# Substitutions in a minibinder against proteasome assembly chaperone 3

Target, Caenorhabditis proteasome assembly chaperone 3 (possibly a single domain of it): MIKRVEFDGKVFNKGFSGYILYSTNSAWIWIGEKSITSIGLANFPLFSMLSDGGNTQREFIKSVALRLTKKSRFAQIFFTTDIECEDAIFWKELNELMTTKLTELAVE

Starting minibinder, 87 residues: MSKDEEYKEDLRKRLVKLLLQLDGLPLEKVRKRVKESIKLVEEFLKEEVKDFGEEDRKKLRRRAKIYKKASEEAFKEYEKERKERGQ

A model of the two together, with the target as the first chain:
Amino acid sequence: MIKRVEFDGKVFNKGFSGYILYSTNSAWIWIGEKSITSIGLANFPLFSMLSDGGNTQREFIKSVALRLTKKSRFAQIFFTTDIECEDAIFWKELNELMTTKLTELAVE
Amino acid sequence: MSKDEEYKEDLRKRLVKLLLQLDGLPLEKVRKRVKESIKLVEEFLKEEVKDFGEEDRKKLRRRAKIYKKASEEAFKEYEKERKERGQ
């Protein structure tokens, strides 16, 4: 019913752990090191911050979550993280990495 | 009204808006998606947060309870409104 994938990832020199829990239409994605400070919920084109760690990465998190719901079979995504990075290129590369990961899960 | 209740009410309103995007689906499929979402959040908290600090886990569990309540209330409101619209 609910399936799980674990992985380690790296964008530039910033490494992180990742978990994806998913079902037919929804996925919970965690990217981080040790906690969750932000939780974004996306159903393209709508987005809500469910938990805001007070960081400045809100728009990057929104962009990643929305694109993932637009580009994957998952109509709903919880994108969660403790990563704080102000480099837009980091988030773009993370988005590409996560798009690939979700595409690998789309079979079922 | 407590801070948790205020947060729940704000979240419920946002969740109703999200559910309106699903008007193209049969109501039973919308219900299933809401149940899937709640189950997914509960499953993450059960297994994947074991390495987090105790305070982080406690905060996340509290937030998940609020999300569940908000989702259930949002679906009830959505279901009622959809019936009134003849869908």

The site consists mostly of target strands, with hydrophobic residues such as L21, W28, W30, L41, L50 and F78 alongside polar ones such as S26, N43 and Q76. The binder meets it with three helices. Helix 1 lies along target residues L41 to L50, helix 2 crosses target L21 and W28, and helix 3 reaches target I36, L50 and F78. Between the last two helices, binder F52 sits against the target's K34–I36 loop.

All structures and outcomes here are computed, so each verdict reflects a predicted interface score and no measured affinity.

## R14N/L45V

The first mutant combines R14N in helix 1 with L45V in helix 2, and the modelled interface improves. Binder R14 hydrogen-bonds to the backbone of target M49, whereas N14 bonds to target S48 and the backbone of F47. Position 45 makes no persistent target contact with either side chain. Binder L18 and Q21 lose contact with target L46, and binder S37 with target F78.

A short amide that both donates and accepts hydrogen bonds may suit this strand, although neither substitution is tested alone. Both are carried forward.

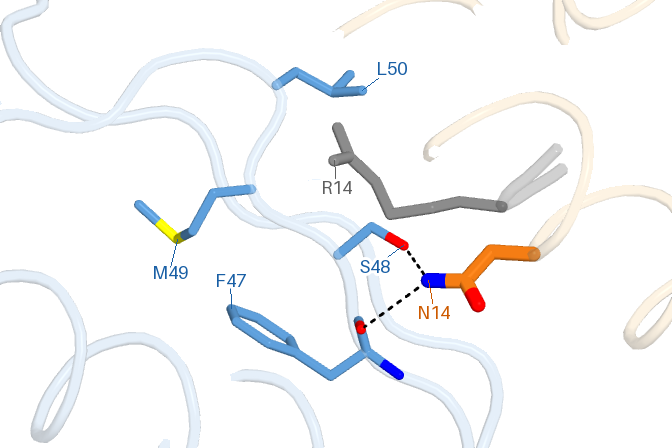
R14N beside target F47, S48, M49 and L50, with the old side chain in gray, the new one in orange and target residues in blue. Dashes in these pictures mark polar contacts in a single prediction; only those that persist from model to model count as bonds in the text.

## F52D/L60F

With F52D in the loop and L60F in helix 3, the mutant is far inferior by the score. In the best design so far, binder F52 rests against target W30, K34, S35 and I36, and binder L60 also meets I36. The mutant cannot be placed reliably on the target, so its contacts are unknown. Putting a charge on a largely nonpolar patch is a plausible cause, as is crowding by the ring at position 60. Neither substitution is kept.

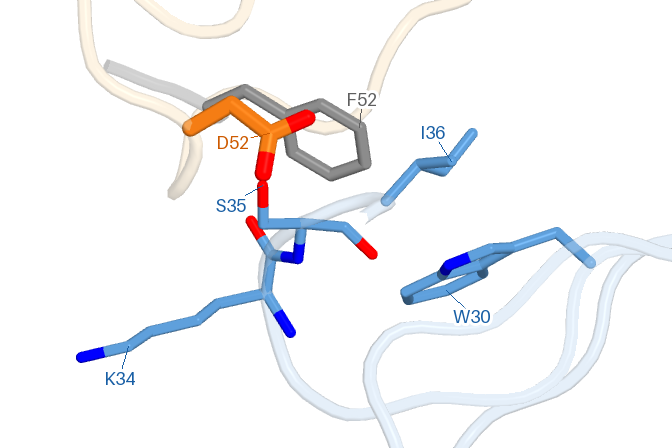
F52D, laid onto the earlier design's pose, with target W30, K34, S35 and I36.

## V41Y

V41Y in helix 2 is predicted to diminish binding. The valine touches both target W28 and F78, while the tyrosine keeps only W28. Binder S37 also loses its hydrogen bond to target Q76. A new bond from binder E36 to target S26 and renewed packing of helix 1 against target L46 do not compensate. The space beside the two target rings probably suits a compact side chain, and V41 stays.

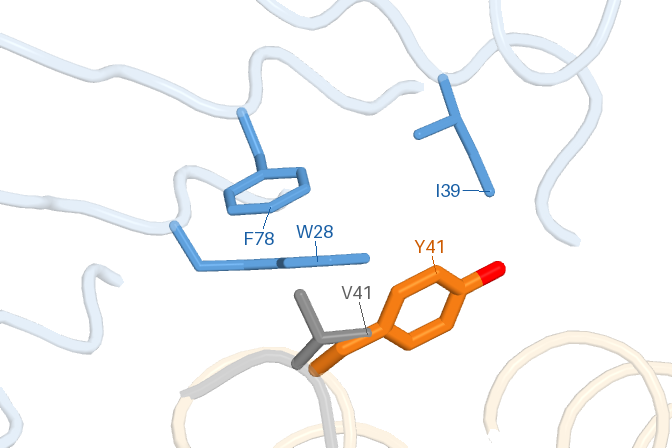
V41Y with target W28, I39 and F78.

## E43K

The modelled interface deteriorates when E43K reverses a charge on helix 2. Both side chains lie against target I2, but neighboring binder K39 loses its own contact with that residue. Electrostatics may contribute, since the new lysine is one turn from binder K39 and near the target's basic N-terminal segment. The glutamate is retained.

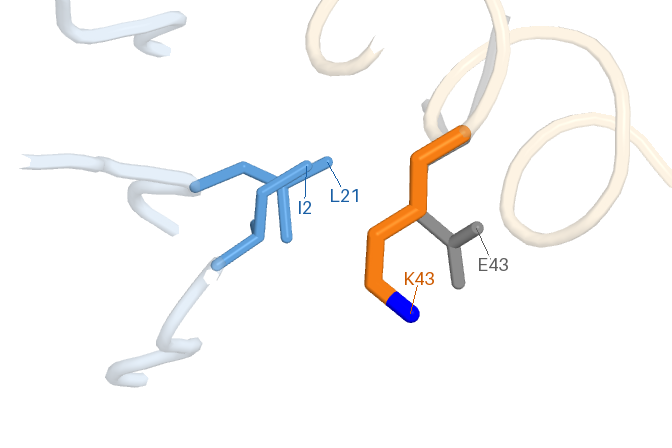
E43K with target I2 and L21.

## L11G/F52I

This mutant pairs L11G in helix 1 with F52I in the loop and is inferior by the score. Glycine gives up the leucine's contact with target L50, and binder Y67 loses L50 as well. Binder I52 still reaches target W30 and I36, but no longer K34 or S35. Helix 3 gains contacts with target W28, S35 and S51, without rescuing the result.

Both substitutions remove nonpolar surface, and glycine can also destabilize a helix, so either could be responsible. The pair is dropped.

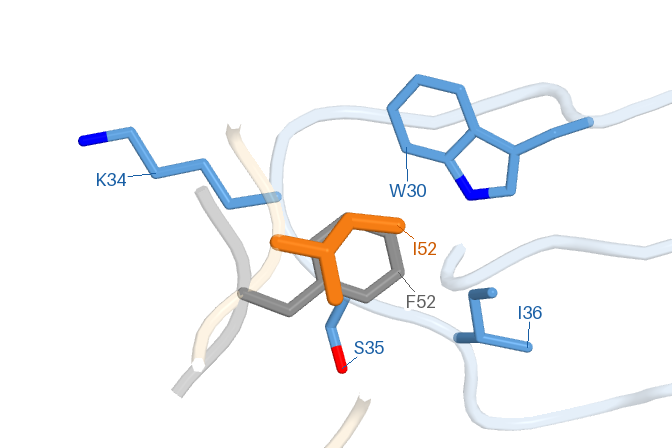
F52I with target W30, K34, S35 and I36.

## E43D

Shortening the helix 2 glutamate through E43D leaves the score essentially unchanged. Binder E43 lies against target I2, while D43 only grazes I2 and L21. Taken with E43K, this suggests that charge matters more than packing here: a shorter acid is tolerated, but a lysine that preserves the contact is not. The design keeps E43.

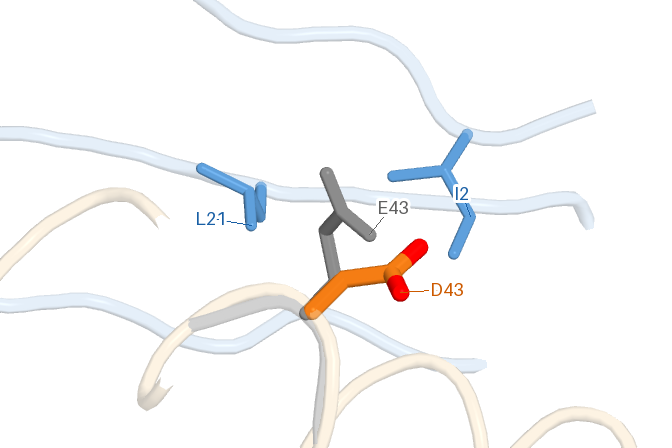
E43D with target I2 and L21.

## R33G

R33G in helix 2 is expected to diminish binding. The arginine both leans on target N25 and hydrogen-bonds to it, and glycine offers no lasting contact in its place. The cost may come from that loss, from a more flexible helix, or from both. R33 remains.

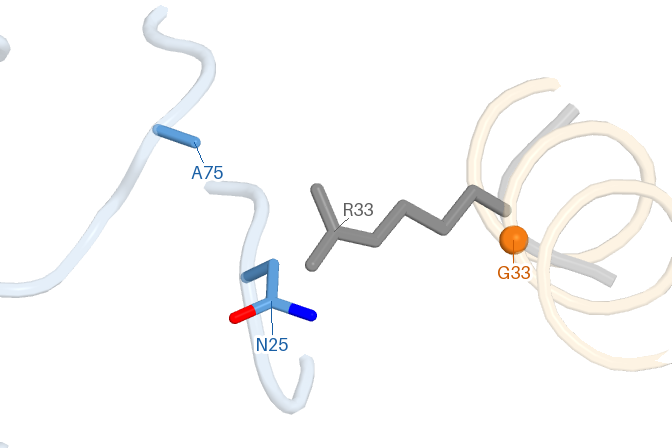
R33G with target N25 and A75.

## N14R/L40R

N14R restores the starting residue in helix 1 while L40R puts a charge on helix 2, and the modelled interface deteriorates. Binder R14 touches target S48 but lacks the asparagine's hydrogen bonds. Binder L40 is nestled among target I2, L21, Y22, S26, A27, W28 and F78, and R40 exchanges all of that for a hydrogen bond to S26.

The binder shifts on the target, gaining some packing elsewhere as its R33 leaves target N25 and its K39 leaves target I2. The mostly nonpolar patch probably accommodates arginine poorly, though the change at position 14 may share the blame. Both substitutions are discarded.

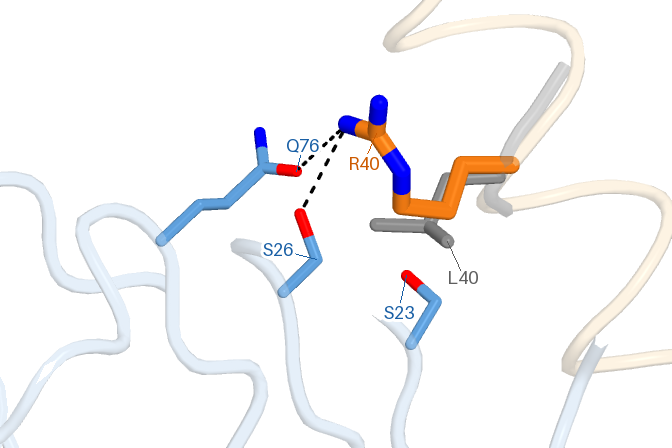
L40R with target S23, S26 and Q76, the old binder laid onto the new pose.

## S37D

The helix 2 mutant S37D scores about level with the best design so far. Aspartate preserves the serine's hydrogen bond to target Q76 and adds one to target S26. Binder E43 gains contact with target L21, while binder R33 loses its bond to target N25. These changes may simply cancel, and S37 is kept.

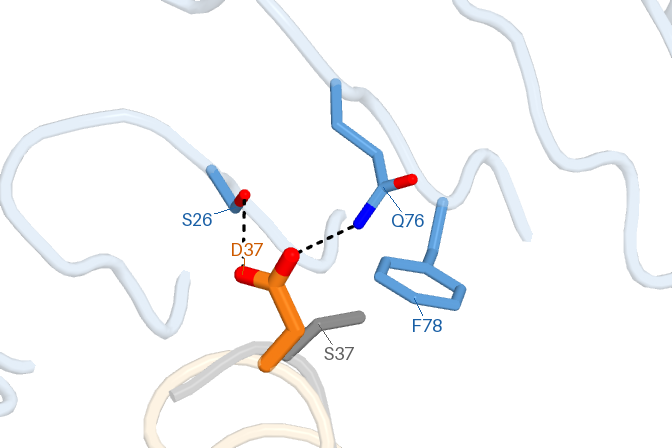
S37D with target S26, Q76 and F78.

## L18N

L18N in helix 1 is predicted to boost binding. Leucine and asparagine both sit against target N43, so the contacts do not explain the gain. One possibility is that an amide is a more suitable neighbor for this polar target residue. N18 joins the best design so far.

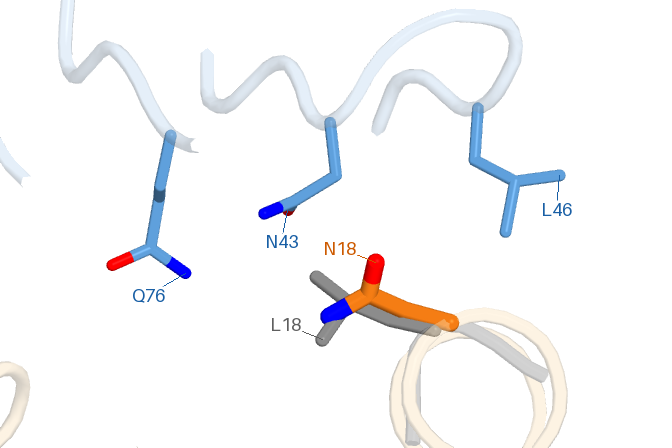
L18N with target N43, L46 and Q76.

## L15V

With L15V in helix 1, the modelled interface deteriorates sharply. The leucine only brushes target L41 and the valine has no persistent contact, a difference that seems too small for so large an effect. Leucine may instead support the binder's own helical bundle, where the shorter, β-branched valine could fit poorly. L15 stays.

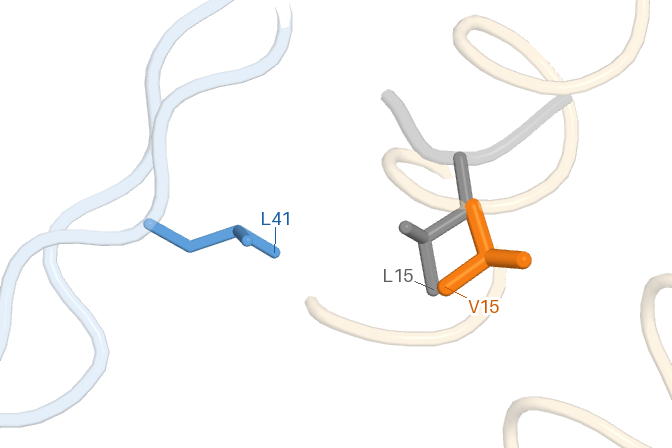
L15V with target L41.

## E48M

E48M in helix 2 is far superior by the score. Although binder E48 forms a salt bridge with target R4 in the starting design, it has no stable partner in the best design so far. Methionine reaches target L21 and W28, and its flexible, nonpolar chain likely covers them in a way a carboxylate cannot.

Contacts also change farther away. Binder Y7 bonds to the backbone of target D52, binder L11 meets target S48, and binder N14 meets target L46. Packing is lost between binder N18 and target N43 and between binder R33 and target N25, as is the bond from binder S37 to target Q76. M48 is carried forward.

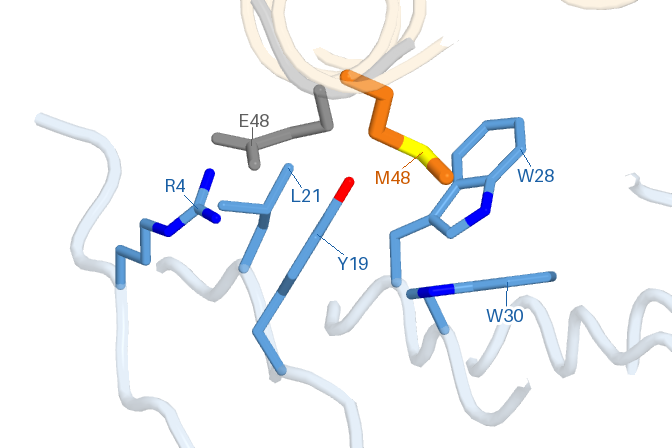
E48M with target R4, Y19, L21, W28 and W30.

## S37H/R63Y

Combining S37H in helix 2 with R63Y in helix 3 gives a mutant that is inferior by the score. Histidine loses the serine's marginal contact with target Q76. Binder R63 touches target L50 and bonds to its backbone, whereas Y63 gives up that bond and spreads over target W28, I39, L50 and F78. Binder N18 also regains target N43.

The broader packing does not account for the decline. Either ring might fit awkwardly, and the pair cannot show which. Neither is adopted.

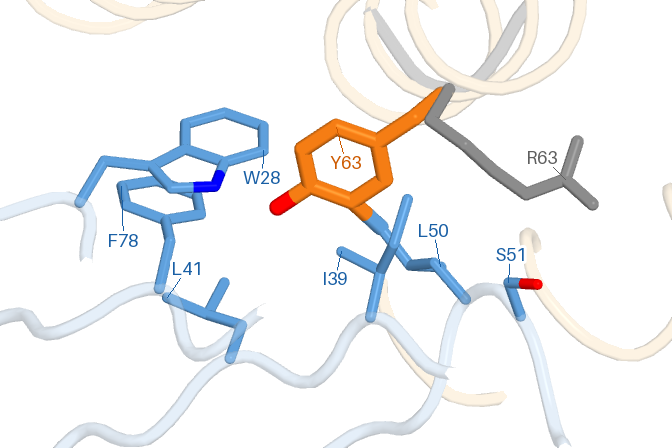
R63Y with target W28, I39, L41, L50, S51 and F78.

## L40Y/M48F

L40Y/M48F places two aromatic rings on helix 2 and is predicted to diminish binding greatly. Binder L40, which by now contacts target I2 and S23, gives way to a tyrosine against target S26 and Q76. Binder F48 keeps the methionine's contact with target W28, loses L21, and adds Y19, W30 and I36. Meanwhile, helix 1 loses packing against target L46, S48 and M49.

The extra bulk may keep helix 1 from seating fully, though the effect cannot be assigned to one ring. L40 and M48 are retained.

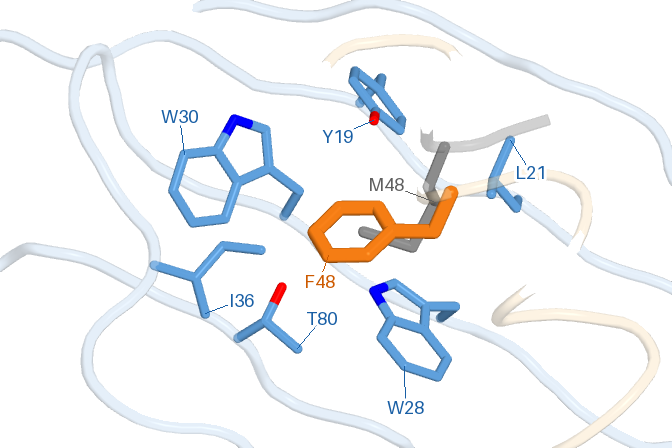
M48F with target Y19, L21, W28, W30, I36 and T80.

## R63A

R63A trims a helix 3 side chain to a methyl group, and the modelled interface improves. Alanine still touches target L50, without the arginine's backbone hydrogen bond. Binder L11 gains contact with target L41, and binder F52 with target K34 and S35.

A small, helix-favoring residue may let the surrounding surfaces settle together. That reading also fits the poorer result of the mutant containing Y63. A63 enters the best design so far.

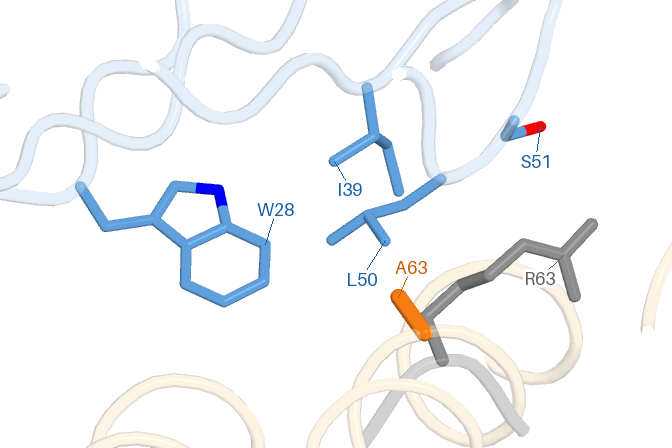
R63A with target W28, I39, L50 and S51.

## N18T/E47K

N18T in helix 1 and E47K in helix 2 together make no appreciable difference to the score. Binder N18 only skims target N43 and L46, while T18 rests more firmly on N43. Binder E47 has a glancing contact with target L21, and K47 lies against target I2 instead. Binder Y67 adds packing against target Q76. Both positions may be tolerant, or the effects may offset each other. The pair is not carried forward.

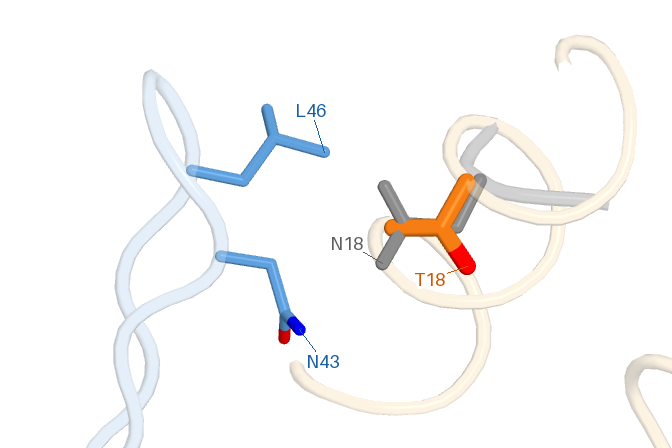
N18T with target N43 and L46.

## L20I

The modelled interface is about as good with L20I in helix 1 as without it. Neither isomer makes sustained contact with the target, which is consistent with a conservative change away from the binding face. L20 is kept.

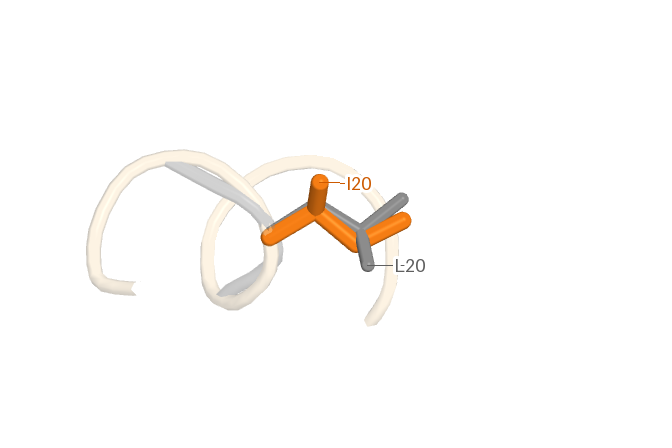
L20I, with no target residue near enough to be drawn.

## The final design

The best design overall carries R14N/L18N/L45V/E48M/R63A. It is far superior to the start by the score, and its interface is predicted with confidence.

Final sequence: MSKDEEYKEDLRKNLVKNLLQLDGLPLEKVRKRVKESIKLVEEFVKEMVKDFGEEDRKKLRRAAKIYKKASEEAFKEYEKERKERGQ

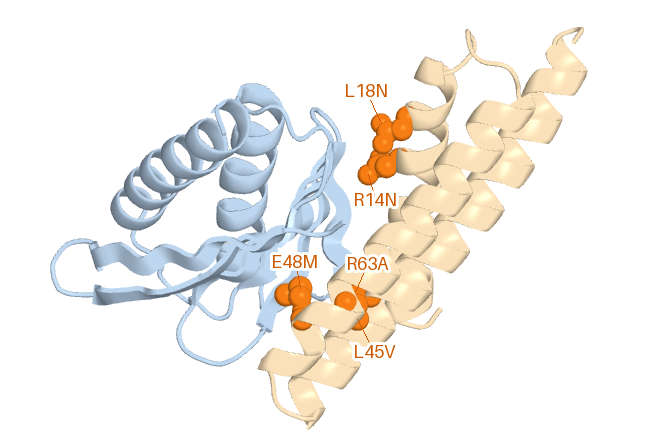
The final complex, with the target in pale blue, the binder in pale orange and the side chains that differ from the start as orange spheres.

## What this target wants from a binder

The predictions favor nonpolar side chains of well-matched size over target L21, W28 and F78. On binder helix 2, that means a compact V41 and a flexible M48, flanked by L40. In the final model, binder V45 also touches target W28, and binder F44, which is never varied, covers much of the patch first occupied by L40. An aromatic binder F52, with L60 nearby, covers the region around target W30 and I36.

Along target L41 to D52, the models favor a nonpolar binder L11, a hydrogen-bonding N14, a small polar residue at position 18 and alanine at position 63. They also prefer an acid to lysine at binder position 43, arginine to glycine at 33, and leucine to valine at 15, despite its scant target contact. Binder Y7, D51, D56, K59 and Y67 add polar contacts in the final model, including a salt bridge from D51 to target R4, but their individual contributions are untested.

The predictions disfavor tyrosine at binder position 41. On the less direct evidence of paired substitutions, they also argue against charge at 40 or 52, aromatic bulk at 40, 48 or 63, and loss of nonpolar surface at 11 and 52. Additional contacts alone do not ensure a better predicted interface, and the favored side chains appear to be those that suit their local patch while letting the rest of the binder stay seated.